User: The target is the UmuC domain of DNA polymerase IV 2 from Mycobacterium tuberculosis.

Target sequence: ILHVDLDQFLASVELLRHPELAGLPVIVGGNGDPTEPRKVVTCASYEARAYGVRAGMPLRTAARRCPEATFLPSNPAAYNAASEEVVALLRDLGYPVEVWGWDEAYLAVAPGTPDDPIEVAEEIRKVILSQTGLSCSIGISDNKQRAKIATGLAKPAGIYQLTDANWMAIMGDRTVEALWGVG

Starting minibinder: HPDLERKKEIIQEAKVLMKEIRSLESQIVDAAGKDRKLFIKLYDQFEDVFEKIFDLMFEFDNLGGVESEVERASKNYFEELKSISFKLQAIFDQ

Co-folded model of the target and the binder:
Amino acid sequence: ILHVDLDQFLASVELLRHPELAGLPVIVGGNGDPTEPRKVVTCASYEARAYGVRAGMPLRTAARRCPEATFLPSNPAAYNAASEEVVALLRDLGYPVEVWGWDEAYLAVAPGTPDDPIEVAEEIRKVILSQTGLSCSIGISDNKQRAKIATGLAKPAGIYQLTDANWMAIMGDRTVEALWGVG
Amino acid sequence: HPDLERKKEIIQEAKVLMKEIRSLESQIVDAAGKDRKLFIKLYDQFEDVFEKIFDLMFEFDNLGGVESEVERASKNYFEELKSISFKLQAIFDQ
């Protein structure tokens, strides 16, 4: 199973429309007005996340934490169009696809097929980037839940395969056990 | 690991604050469309508690000491908090 997750999706779509903001903190939410009460961050670029800005954060809190950020209004039509383009590209690969929202999908690369899941993931990243300008991260595992966990380890712009062999190292840091043995 | 011990303390502090968040969510939903003054007061209280949790989670993210159950707890609180925040914004916009 491959879990495909578009990196900072709403912010990335806005950056395509505002290339001058590349590499700068961008926050999407409300009407793009950080003084508006009771509105929240819908999406923050990774540059803004470095200041602690996260989805769900009140816009005024986000502005206090990242005063240099550009605030942009939500544009659902643009996000729908970008999502549909990405989904079409994924479906053209010939694997079963299950879409979740705008920015996530699962691809079933069957066990025992000759296709290397890491090579499939690299192809997916190349095709989406070249055709749409959008970046994604891909988690690979034997089920959806583990694949989604692997995506979190892959972010940003990465691929991570979570296997039975390495998941114990990820889920339990063995250096902590060594410290306990000293005492 | 001192950082891991601090992370565990943060999770316990966040647990307490998340109980307050869930209580405020329930009260805000009940007040919506019935008592505008109470709704606004409760919403302001929710935002104050939200900022406390976010400050804790920001500290968490800058600490070392990785343990999978501690990291999962932090992620679960962020996801729940995010979900509640969007729900309440949608109610306020109506």

Advisor: All structures and binding outcomes here are computational estimates, and none has been measured.

User: Would you expect the replacement S85N to help this binder engage the target?

Advisor: No, it is predicted to hinder engagement. S85, in the binder's third helix, lies against target G56 and hydrogen-bonds to its backbone. With asparagine, the binder cannot be placed reliably, so it is only an inference that the larger side chain crowds this close approach. The starting design remains the current lead.

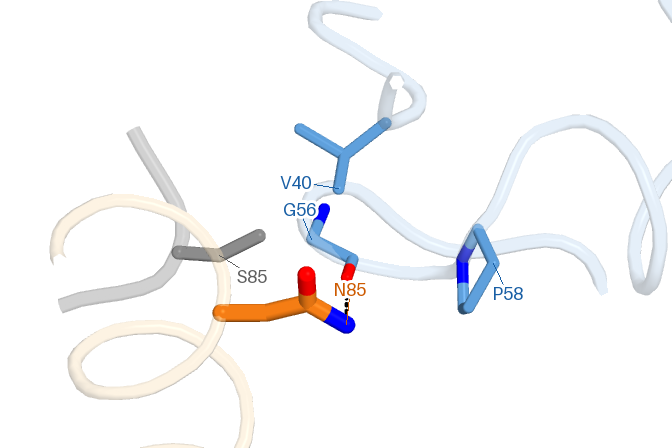
Binder S85N beside target V40, G56 and P58, with the old side chain gray, the new one orange and target residues blue. The close-ups each come from a single predicted structure, whose polar contacts are dashed; only those that persist from model to model count as bonds in the text.

User: Does the F78Y design represent an improvement in binding?

Advisor: Yes, a predicted improvement. Both rings rest against target R54 from the third helix, and binder Q89 gains a hydrogen bond to the backbone of target R38. Tyrosine keeps the aromatic face and adds a hydroxyl, which may suit these polar surroundings. F78Y is carried forward in the current lead.

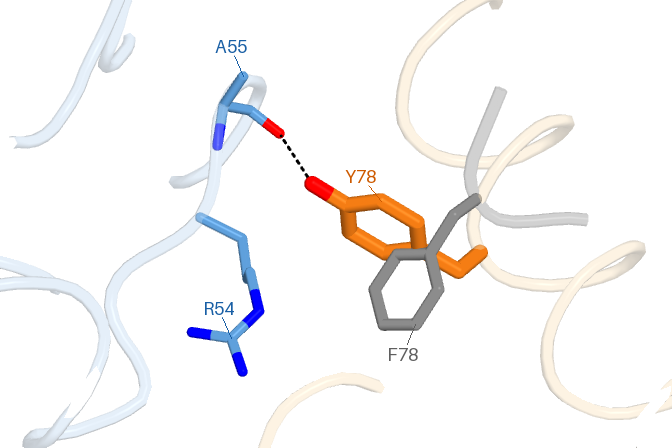
Binder F78Y with target R54 and A55.

User: Does F86M reduce how well the binder holds onto the target?

Advisor: Yes, the modelled hold is reduced. F86, in the third helix, covers target V40, T42, A55 and G56, whereas methionine reaches only V40. Binder Q89 also loses its bond to the target R38 backbone. A broad ring probably fills this patch better than a slender, flexible chain, and F86 stays.

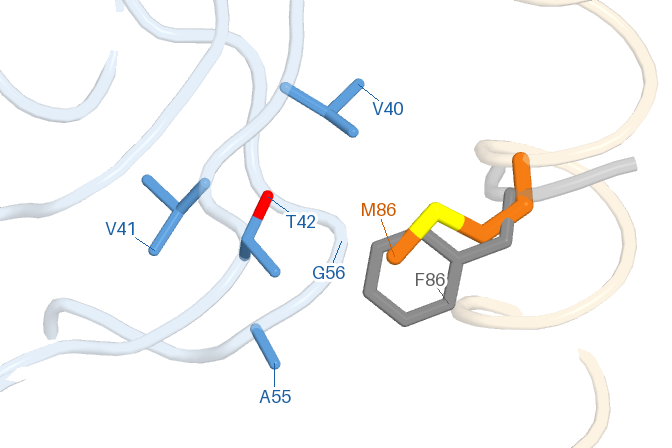
Binder F86M with target V40, V41, T42, A55 and G56.

User: Would swapping the current lead for the I40W design improve our hit?

Advisor: No, it is predicted to be a lateral change. Either side chain meets target R38 from the second helix, while binder Q89 loses its hydrogen bond to the target V40 backbone. The extra bulk finds no new partner, and I40 is retained.

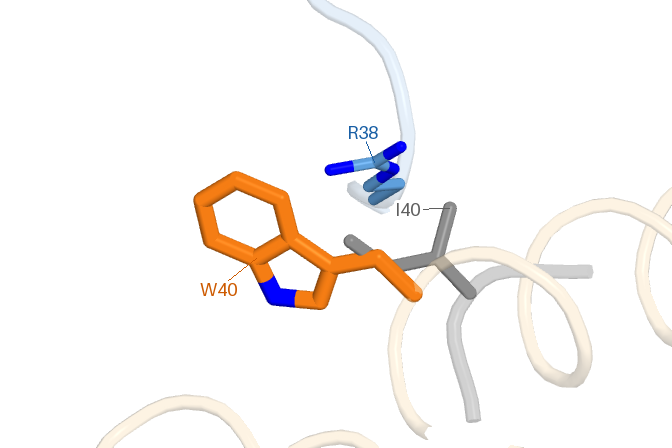
Binder I40W next to target R38.

User: Would you expect D55F to help the binder engage?

Advisor: No, it is expected to hinder engagement. D55, in the second helix, forms a salt bridge with target R65, which phenylalanine only grazes. The bond from binder Q89 to the target R38 backbone also disappears. The ring seems a poor substitute for a negative charge facing arginine, so D55 stays.

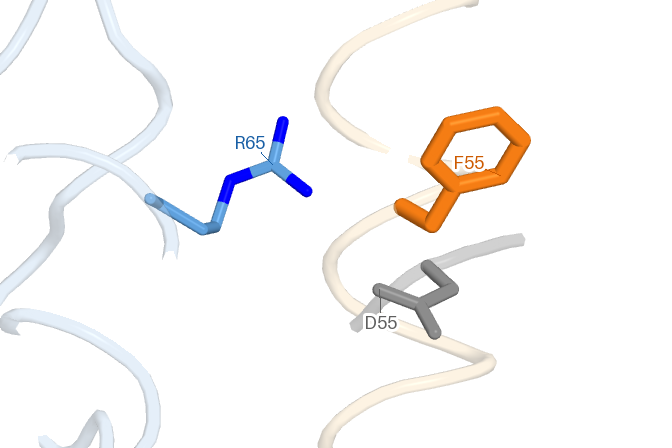
Binder D55F next to target R65.

User: Is the R72V design an improvement in binding?

Advisor: No, computed binding is neither better nor worse. Neither residue at this third-helix position keeps a consistent contact with the target, which may be why the charge is dispensable. The backbone of binder F54 gains a hydrogen bond to target R65, without evident benefit. The current lead is unchanged.

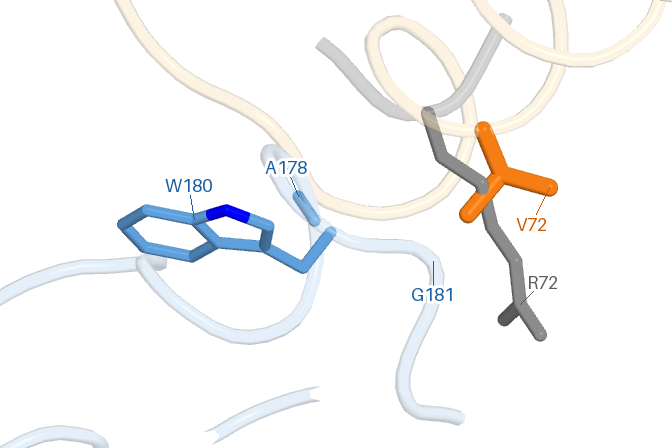
Binder R72V with target A178, W180 and G181.

User: Does S85A loosen the binder's hold?

Advisor: No, the predicted hold is about the same. Alanine gives up the hydrogen bond to target G56 but still nestles against it. Nearby, binder F54 gains contact with G56, binder F50 and F86 lose it, and F86 also leaves target A55. Taken with S85N, this suggests that small size matters more here than the hydroxyl. The current lead keeps serine.

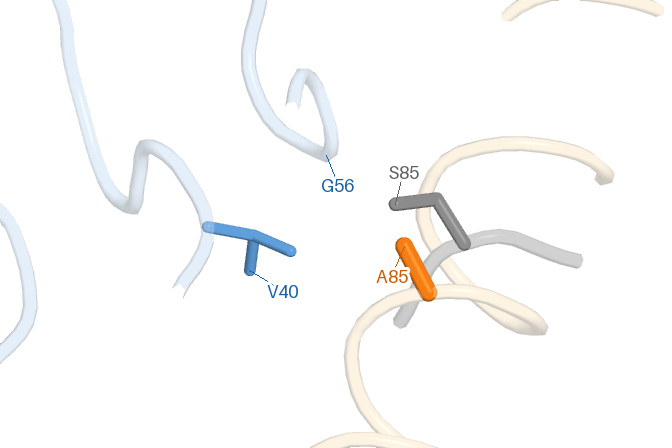
Binder S85A with target V40 and G56.

User: Would trading the current lead for K75E improve our hit?

Advisor: No, the prediction is a sideways move. K75, in the third helix, only brushes target L179, and glutamate finds no lasting partner. Binder F54 picks up target G56, while binder Q89 loses its bond to target R38 and its packing against target K39. Position 75 seems too peripheral for charge reversal to matter much, and lysine stays.

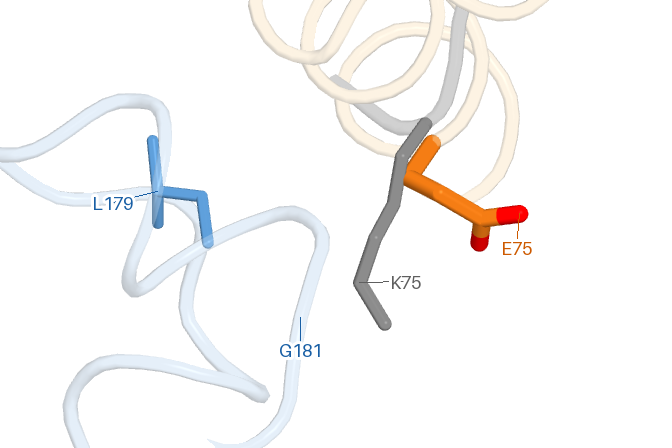
Binder K75E with target L179 and G181.

User: Would you expect V66A/Y78N to help engagement?

Advisor: No, the pair is predicted to hinder it. In a binder loop, V66 skims target R174, and alanine skims target V176 instead. Binder Y78 rests on target R54, a contact that asparagine does not maintain, although binder F54 gains target G52. Losing the ring is a plausible cause, but this design cannot separate the replacements. Neither is kept.

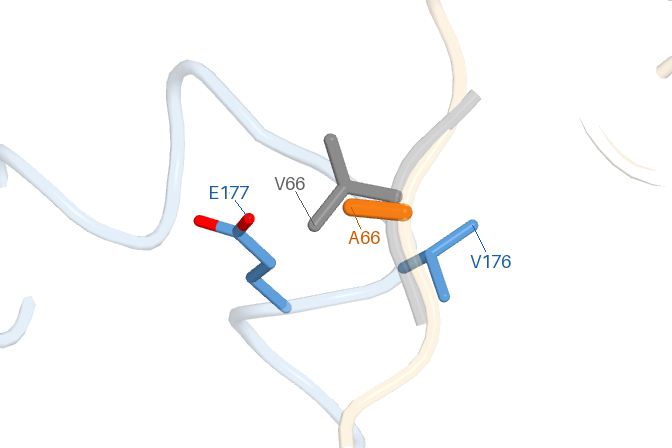
Binder V66A with target V176 and E177, the old binder laid onto the new pose.

User: Does Y78Q represent an improvement in binding?

Advisor: No, a predicted regression. Glutamine loses the packing against target R54 and settles on nothing else. Since phenylalanine and tyrosine both make that contact and neither amide does, the arginine probably favors a flat aromatic surface over polarity alone. Y78 stays.

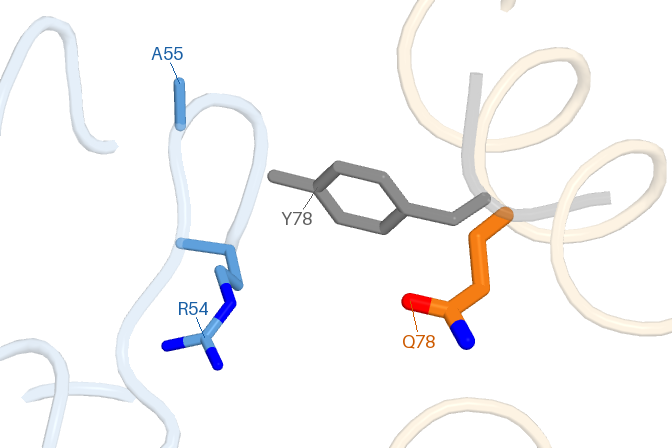
Binder Y78Q with target R54 and A55.

User: Does F54M reduce the binder's hold on the target?

Advisor: No, the modelled hold becomes firmer. From the second helix, methionine lies against target R54 and M57, as phenylalanine does, and its backbone adds a hydrogen bond to target R65. That bond also appears with R72V, to no advantage, so the flexible side chain's fit may be the better explanation. F54M joins F78Y in the current lead.

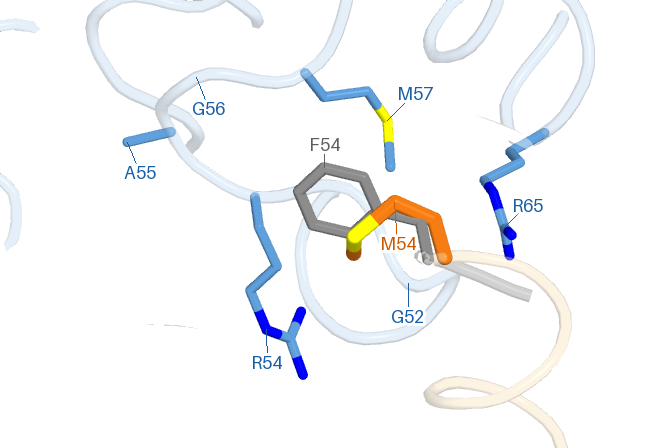
Binder F54M with target G52, R54, A55, G56, M57 and R65.

User: Would swapping the current lead for the E51K design improve our hit?

Advisor: No, it is a large predicted setback. E51, in the second helix, touches target T61 and forms a salt bridge with target R64. The lysine design has no trustworthy bound arrangement, so its contacts cannot be read. A positive charge near target R60, R64 and R65 would probably turn attraction into repulsion. E51 is retained.

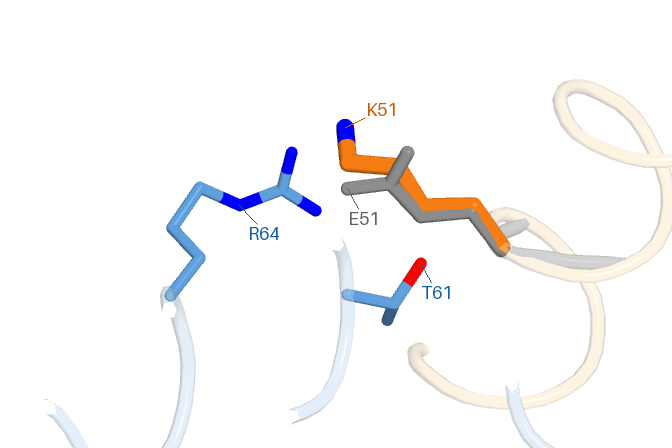
Binder E51K with target T61 and R64, the variant laid onto the earlier design's pose.

User: Would you expect F50A/F92A to help the binder engage?

Advisor: Yes, it is predicted to help. In the second helix, F50 spans target G56, M57 and P58, while alanine keeps only P58. In the third, position 92 meets target R38 either way. Binder F58 gains contact with target R65, but binder D44 loses its salt bridge to target R38, binder E47 its packing on that arginine, and binder M54 its contact with target R54.

These mostly lost contacts do not explain the gain. Less bulk may let the helices settle better, though neither replacement can be credited alone. Both enter the current lead.

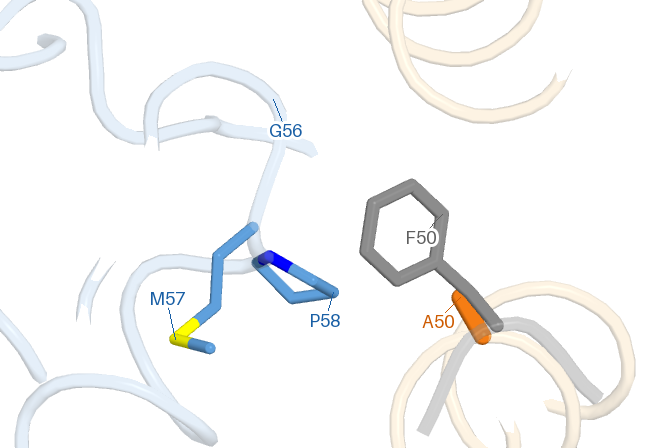
Binder F50A with target G56, M57 and P58.

User: Does the K82I design improve binding?

Advisor: No, predicted binding is neither better nor worse. K82, in the third helix, leans on target A55, whereas isoleucine only grazes target A55 and G56. Contact with target P58 passes from binder A50 to binder M54, and binder Y78 loses a hydrogen bond that it makes to the target A55 backbone in the current lead. The interface appears to absorb these shifts, and K82 stays.

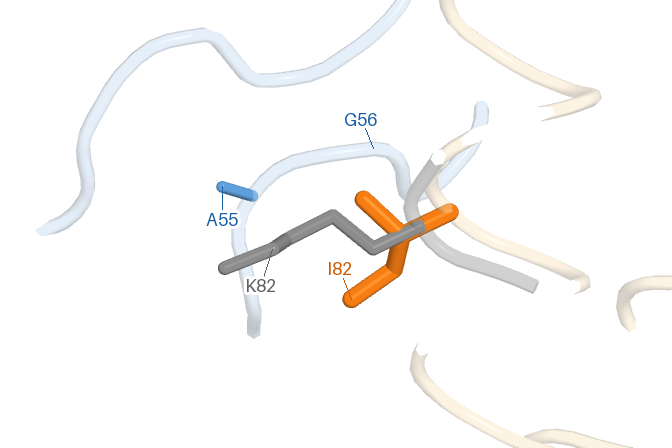
Binder K82I with target A55 and G56.

User: Does K75R weaken the hold?

Advisor: No, the computed hold is essentially unaffected. Binder K75 now lightly brushes target G181 and V182, and arginine makes no persistent contact. As with K75E, this position seems to contribute little, and the replacement is not kept.

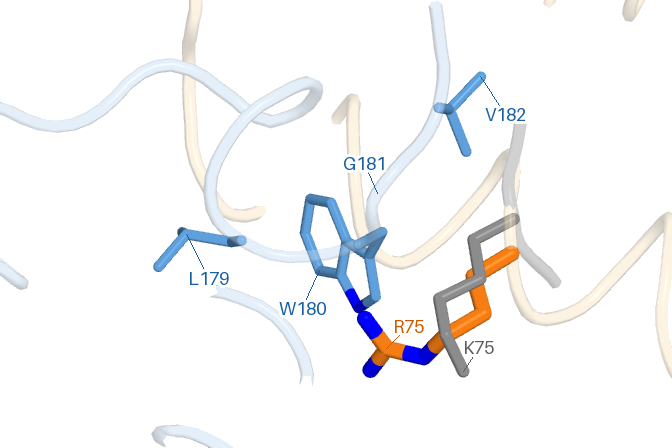
Binder K75R with target L179, W180, G181 and V182.

User: Would moving from the current lead to S68E improve our hit?

Advisor: No, a lateral change is expected. S68, near the start of the third helix, sits against target V176, while glutamate just reaches target A178. Binder F58 trades target R65 for target A50. The new charge forms no salt bridge, which may be why it adds nothing. S68 stays.

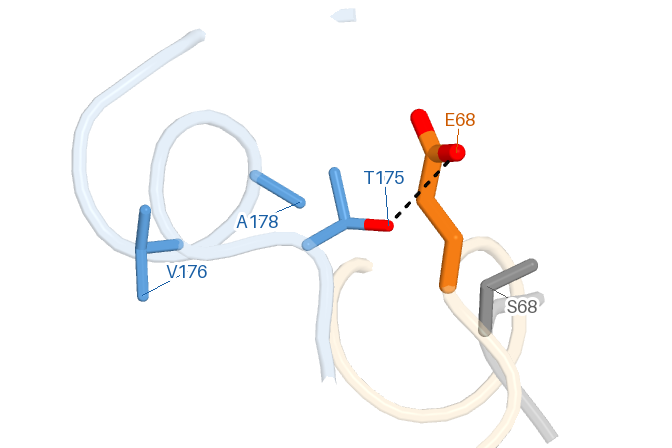
Binder S68E with target T175, V176 and A178.

User: Would you expect Y43E to help engagement?

Advisor: No, predicted engagement seems unaffected. In the second helix, glutamate preserves tyrosine's packing against target R38 and adds a salt bridge to it. Binder D44 switches its bridge from target R60 to R38, and binder E51 gains a bridge to R60 and a hydrogen bond to target T61. However, binder A50 leaves target P58 and binder F58 leaves target Y51. The lost packing may offset the polar gains, and Y43 stays.

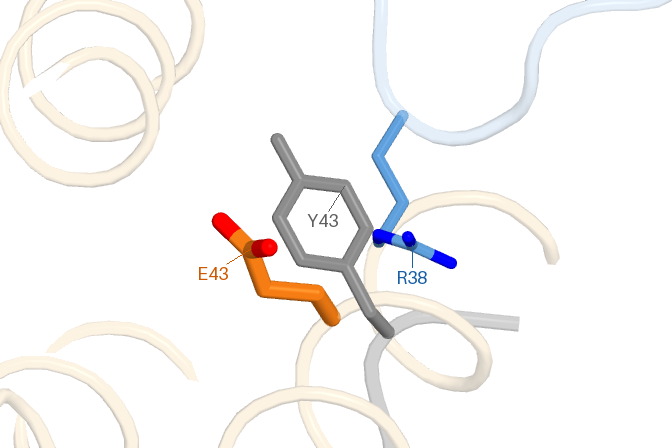
Binder Y43E next to target R38.

User: Which design ranks best overall?

Advisor: The one carrying F50A/F54M/F78Y/F92A. It is predicted to bind far better than the start, and its interface is modelled with confidence.

Its sequence: HPDLERKKEIIQEAKVLMKEIRSLESQIVDAAGKDRKLFIKLYDQFEDVAEKIMDLMFEFDNLGGVESEVERASKNYYEELKSISFKLQAIADQ

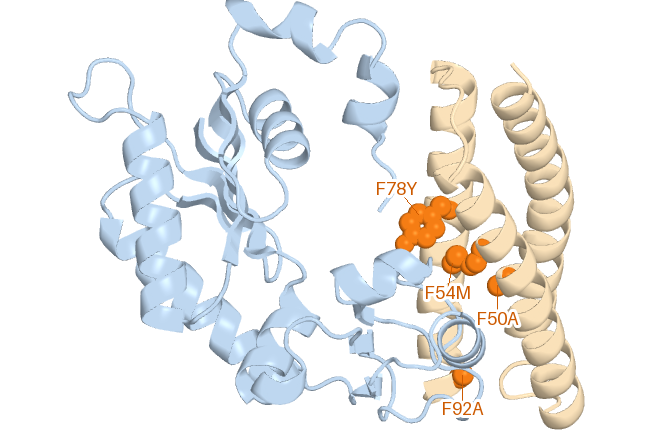
The whole final complex, with the target pale blue, the binder pale orange and the side chains that differ from the start as orange spheres.

User: What does this target want from a binder?

Advisor: The predictions favor acidic side chains facing its basic surface, presented by the binder's second and third helices. In the best design, binder D44 and E47 pair with target R60, binder E51 with target R64, binder D55 with target R65, binder D61 with target R54, and binder D93 with target K39. Of these, only E51 and D55 are tested by replacement, and both are worth keeping.

They also favor aromatic rings at two binder positions: tyrosine at 78 against target R54, and phenylalanine at 86 over target V40, T42 and G56. Binder 85 suits a small residue, 54 does better with methionine than phenylalanine, and 50 and 92 do better as alanines when changed together. Binder F58 and Q89 add packing and a bond to the target backbone, respectively, though neither is varied.

The changes to avoid in the binder, as modelled, are a positive charge at 51 above all, then a ring in place of the acid at 55, loss of the ring at 78 or 86, and extra bulk at 85. The replacements tried at 40, 43, 68, 72, 75 and 82 leave predicted binding about where it is.